Researcher: The target is a peptidase from Betaproteobacteria, possibly a single domain of it: MEQLIRHPQATFLLRVRGDSMRGVGIFDGDVVLVDRAIRPRSGHVVIAVVDGEFVCKTLAIRADRVRLKAANPTFADIVPKEGQTLEIWGVVTAAIKQFKN

The starting nanobody, numbered sequentially along its chain, is: QVQLVESGGGLVQAGDSLRLSCAASGRTVRFLTLGWFRQAPGKERERVASINLQIDFIDYADSVKGRFTISRDNAKRTLYLQMNTLKPEDTAVYYCAATDENLNRYWGQGTQVTVSS

Modeller: Every structure and outcome here comes from computation rather than laboratory measurement.

Researcher: Take Q54D+D56W+T99R. In the binder's CDR2, Q54 hydrogen-bonds to target R17, S20 and C56, while D56 has a backbone bond to target R15 and a salt bridge to R17. In CDR3, T99 hydrogen-bonds to target E53. What happens?

Modeller: The mutant outperforms the start in silico and becomes the running best. D54 keeps the hydrogen bonds and adds a salt bridge to target K57. W56 loses its salt bridge but still lies against target R15 and R17, and R99 pairs with target D51 and E53. Better charge matching probably helps, though no single replacement can take the credit.

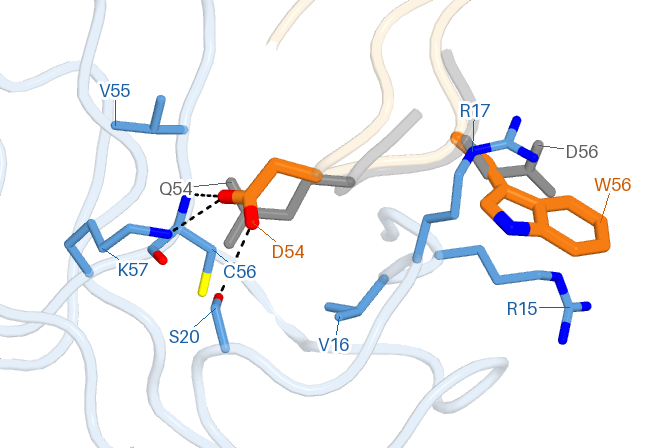
Q54D+D56W near target R15, R17, S20, C56 and K57, with old side chains gray, new ones orange and target residues blue. Throughout, dashed lines are the polar contacts of just the one model drawn; the text counts only contacts that most of the models share.

Researcher: What about D54Y, at the aspartate now linked to target R17, S20, C56 and K57?

Modeller: The predicted effect is strongly negative. Tyrosine keeps the backbone bond to target R17 and reaches F75, but the bonds to S20 and C56 and the salt bridge disappear. This polar site seems to suit a compact, charged group.

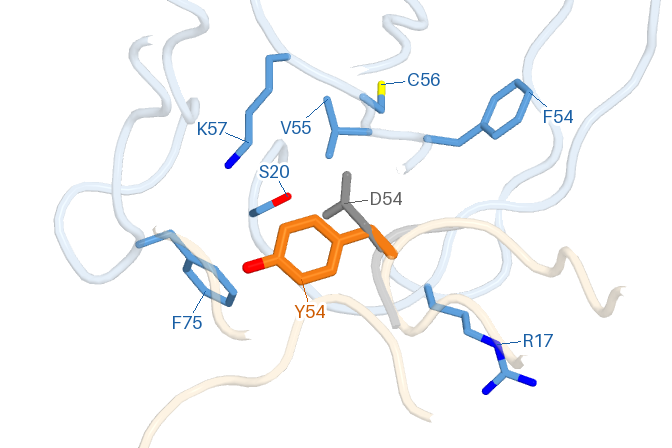
D54Y beside target R17, S20, C56, K57 and F75.

Researcher: And L53G+L103T? Binder L53 rests against target R17, and L103 against target V50 and Q84.

Modeller: That is a much poorer predicted binder, with no reliable placement on the target. Both replacements remove nonpolar surface, and glycine may loosen CDR2, but their effects cannot be separated.

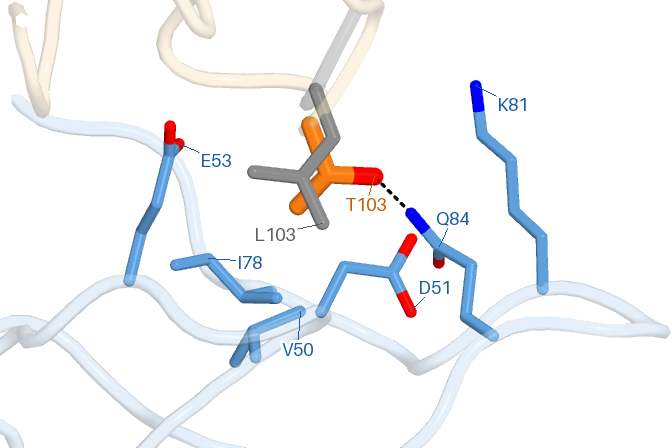
L103T among target V50, I78 and Q84.

Researcher: In CDR1, T33 touches target E53 and hydrogen-bonds to it. How does T33S fare?

Modeller: Its predicted effect is positive, so it becomes the running best. Serine keeps the hydrogen bond and gives up the additional close contact. The hydroxyl appears to be the useful part, and dropping the methyl may ease crowding around target E53.

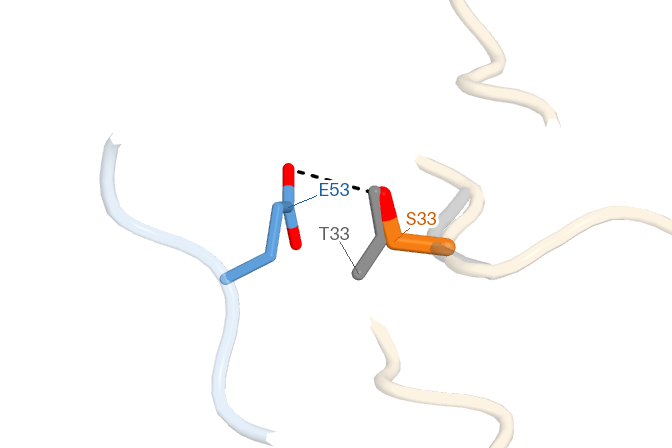
T33S next to target E53.

Researcher: R99S changes the arginine that forms salt bridges with target D51 and E53. What follows?

Modeller: It underperforms badly in silico. Serine manages a hydrogen bond to target E53, but both salt bridges and the bond to D51's backbone are gone. As the only replacement, it suggests that this acidic patch favors a long, positive side chain.

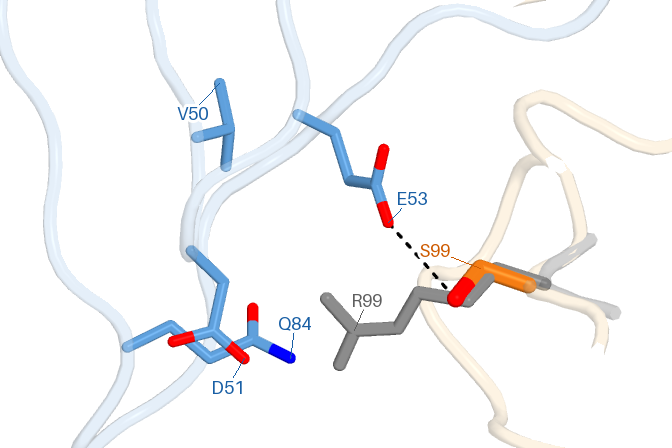
R99S near target D51 and E53.

Researcher: How about S33T+R105E? Binder S33 hydrogen-bonds to target E53, which R105 in CDR3 only grazes.

Modeller: The mutant is a poorer predicted binder. T33 regains its close contact with target E53, and E105 finds no lasting partner. Restoring threonine undoes an earlier gain, which may be explanation enough, although a negative charge near target E53 could also contribute.

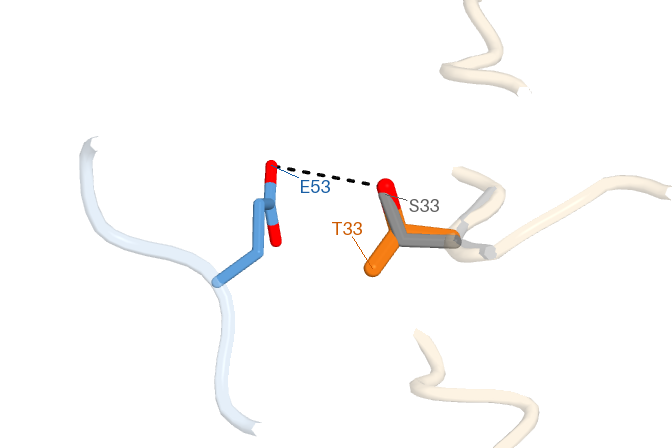
S33T beside target E53.

Researcher: Consider R30V+I55W+W56D. Binder R30 in CDR1 bonds to the backbone of target T74 and leans on F75. Binder I55 touches target F54, and W56 lies along target R15 and R17.

Modeller: The predicted effect is heavily negative, and no dependable pose emerges. Valine lacks arginine's reach, and tryptophan may be too bulky at 55. The starting design docks with D56, so that residue is not an obvious sole cause.

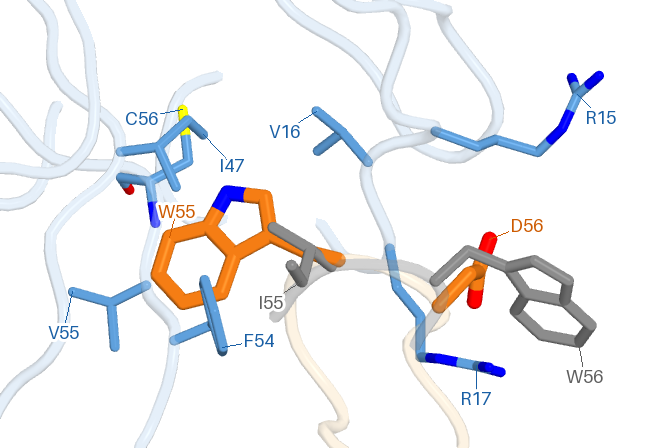
I55W+W56D, overlaid on the earlier design's pose, near target R15, R17, I47 and F54.

Researcher: What does F57L+N102Q do? Binder F57 contacts target F54, and N102 has a backbone hydrogen bond with target K81.

Modeller: It outperforms the running best in silico and takes its place. L57 still contacts target F54, and Q102 keeps the bond to K81. These unchanged partners do not explain the gain or show which replacement supplies it.

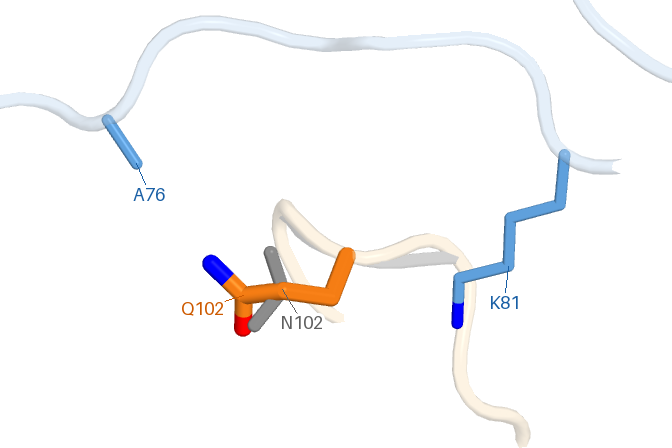
N102Q near target A76 and K81.

Researcher: And D54V? The aspartate holds its bonds to target R17, S20, C56 and K57, and also touches V55.

Modeller: This is a far poorer predicted binder. Valine retains the backbone bond to target R17 and the contact with V55, but loses the rest. Neighboring binder residues N52 and L53 also let go of target R17. Compactness is apparently insufficient without the polar group.

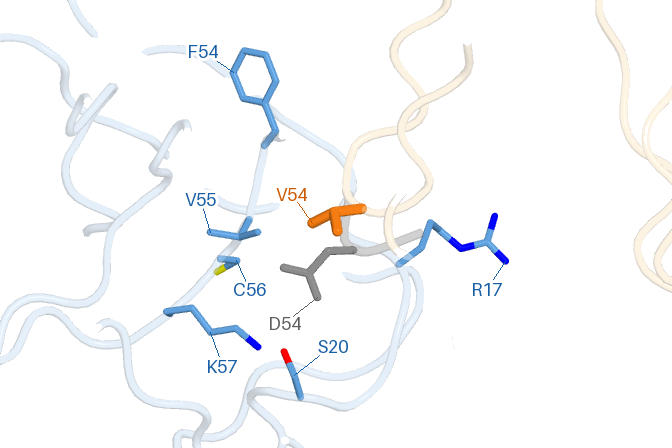
D54V among target R17, S20, V55, C56 and K57.

Researcher: R30L+D54T+R99I alters the binder's contacts with target T74 and F75, with S20 and K57, and with D51 and E53, respectively. How does it compare?

Modeller: It underperforms by a wide margin in silico, and its position on the target is uncertain. The charges behind the salt bridges at binder positions 54 and 99 are both removed, a likely cause given the single replacements there. The share due to R30L is unknown.

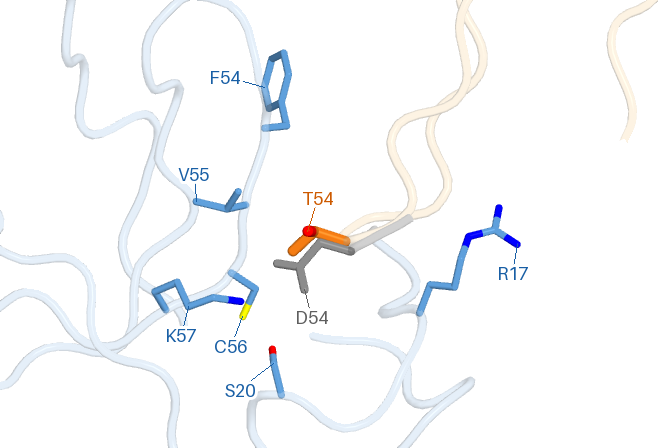
D54T, placed on the earlier design's pose, near target R17, S20, C56 and K57.

Researcher: What about R30P+L57Y+L103N? Binder R30 meets target T74 and F75, L57 meets target F54, and L103 sits among target V50, I78 and Q84.

Modeller: The predicted effect is sharply negative, with no trustworthy docked arrangement. Proline could distort CDR1, tyrosine adds bulk, and asparagine brings a polar amide to a largely nonpolar patch. Any of these might be responsible.

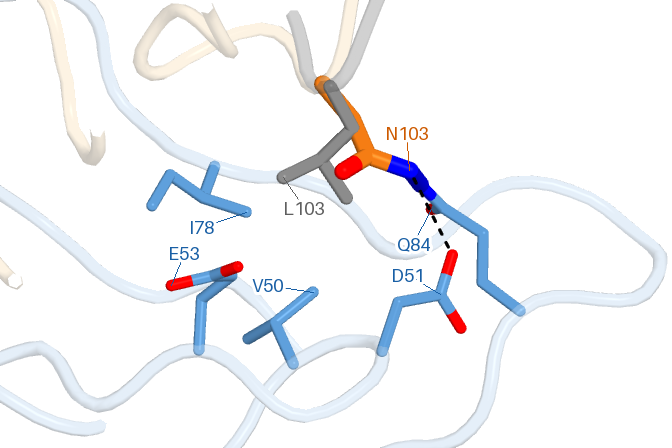
L103N near target V50, I78 and Q84.

Researcher: D54Q+R99T restores the starting residues where the binder pairs with target K57 and with target D51 and E53. What is the result?

Modeller: A much poorer predicted binder. Q54 still hydrogen-bonds to target R17, S20 and C56, and T99 to target E53, yet neither can form a salt bridge. Neutral hydrogen bonding seems an inadequate substitute for the charges, although this pair does not isolate position 54.

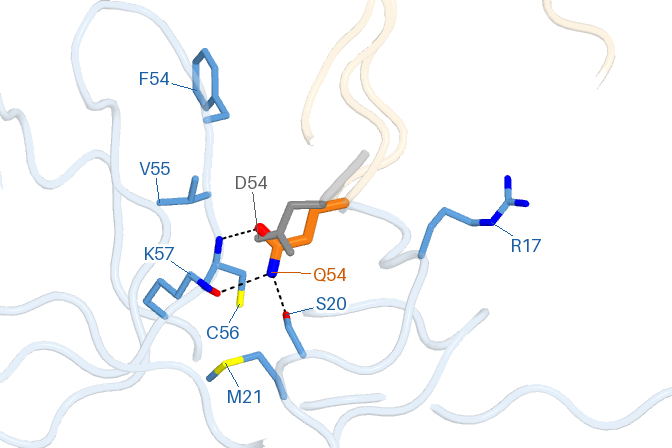
D54Q beside target R17, S20, C56 and K57.

Researcher: How does W56Q+N104W do? Binder W56 lies against target R15 and R17, and N104 in CDR3 hydrogen-bonds to target K81.

Modeller: In silico it underperforms severely, and the complex has no convincing pose. Glutamine gives up a flat ring that can rest against arginines, while tryptophan removes the amide facing target K81. Either loss could matter.

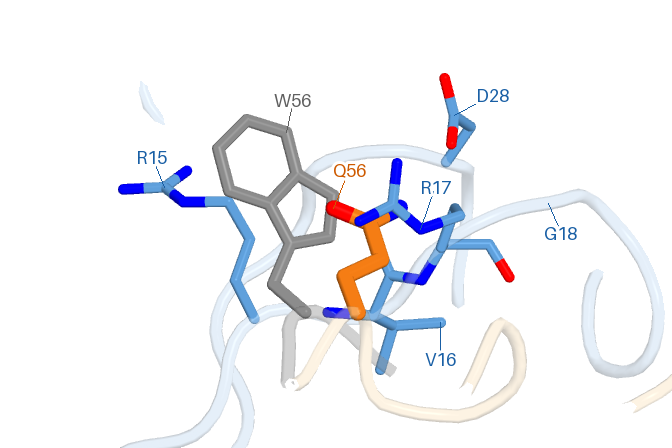
W56Q, superimposed on the earlier design's pose, near target R15, V16 and R17.

Researcher: Binder L32 in CDR1 nestles against target V55 and I78. What does L32F change?

Modeller: The predicted effect is negative. Phenylalanine keeps both contacts and also reaches target E53, but binder E101 loses its bond to target A76, and L103 loses touch with target Q84. The larger ring may nudge CDR3 out of place.

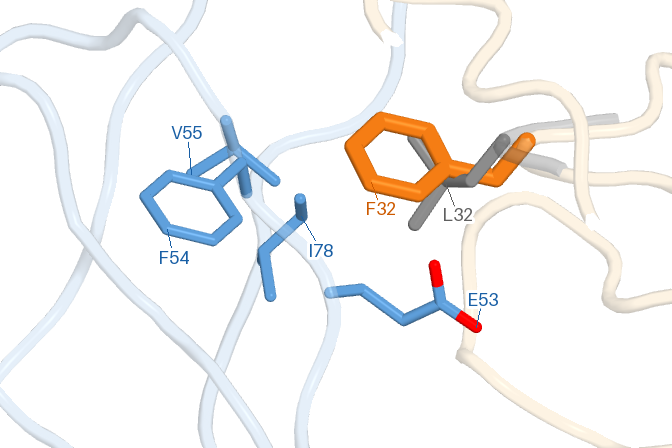
L32F among target E53, V55 and I78.

Researcher: And L53R, at the leucine resting against target R17?

Modeller: It is a far poorer predicted binder. The new arginine touches target F75 and comes close to the like-charged K57. Binder D54 loses its bond to target S20, and I55 its contact with target F54. Repulsion plausibly unsettles CDR2, on top of losing the leucine's contact.

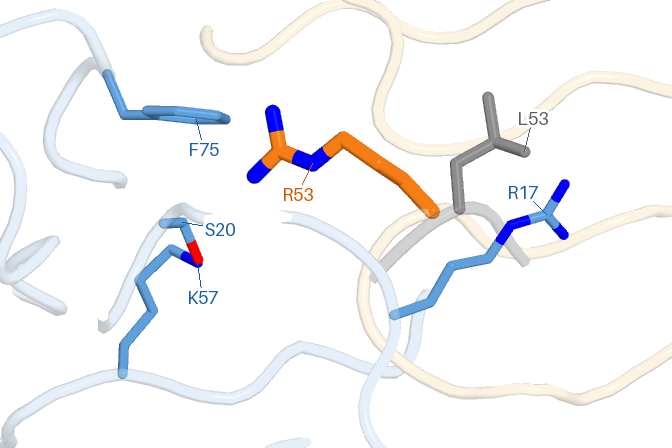
L53R near target R17, S20, K57 and F75.

Researcher: Take D54Y+W56Q+L103R. Binder D54 bonds to target R17, S20, C56 and K57, W56 covers target R15 and R17, and L103 touches target V50, I78 and Q84. How does it fare?

Modeller: It underperforms greatly in silico, with no credible placement. D54Y already carries a large penalty alone, so this says little about losing the ring at 56 or adding a charge at 103.

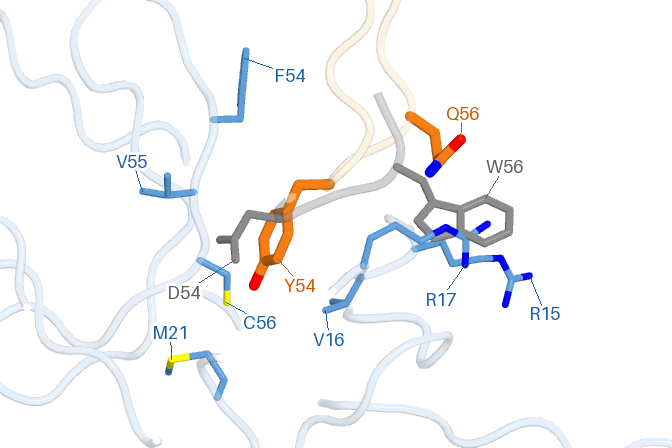
D54Y+W56Q near target R15, R17, F54 and C56.

Researcher: What about N52S+L57I+E101P? Binder N52 hydrogen-bonds to target R17 and the backbone of target F54. L57 touches that same phenylalanine, and E101 bonds to the backbone of target A76.

Modeller: The predicted effect is negative. S52 keeps only the bond to target R17, I57 still touches target F54, and P101 contacts target A76 without bonding to it. The lost hydrogen bonds are a plausible cause, though the replacements cannot be judged separately.

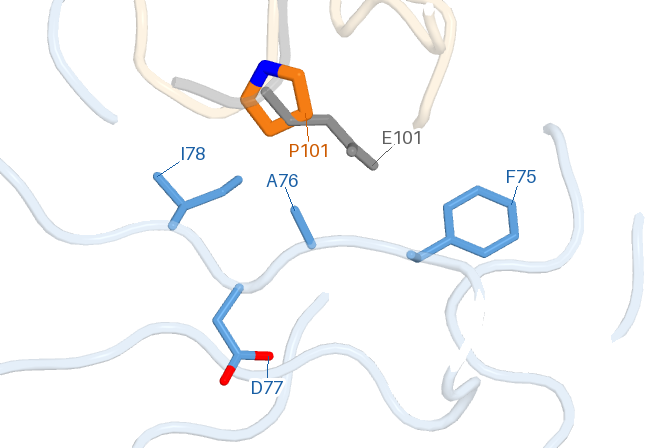
E101P near target F75, A76 and I78.

Researcher: Which design comes out best overall?

Modeller: The one carrying T33S+Q54D+D56W+F57L+T99R+N102Q, a far better predicted binder than the start, with a confidently modelled interface: QVQLVESGGGLVQAGDSLRLSCAASGRTVRFLSLGWFRQAPGKERERVASINLDIWLIDYADSVKGRFTISRDNAKRTLYLQMNTLKPEDTAVYYCAARDEQLNRYWGQGTQVTVSS

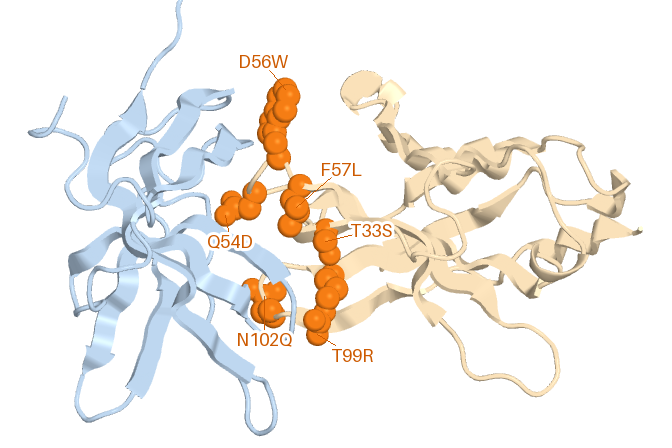
The final complex, with the target pale blue, the binder pale orange and side chains that differ from the start as orange spheres.

Researcher: So what does this target want from a binder?

Modeller: The predictions most clearly favor matched charges: aspartate at binder position 54, bonding to target S20 and C56 and pairing with K57, and arginine at 99, facing target D51 and E53. They also prefer serine to threonine at 33, leucine to phenylalanine at 32, and leucine to arginine at 53.

Support for the rest is weaker, since it comes from combined replacements. The favored design has W56 against target R15 and R17, with I55 and L57 against target F54, and L103 on the patch around target V50 and I78. Binder R30, N52, E101, Q102 and N104 supply further hydrogen bonds.

The predictions argue against losing the charge at 54 or 99, placing a positive side chain near target K57, and adding bulk at 32 or 33, even when that bulk makes an extra contact.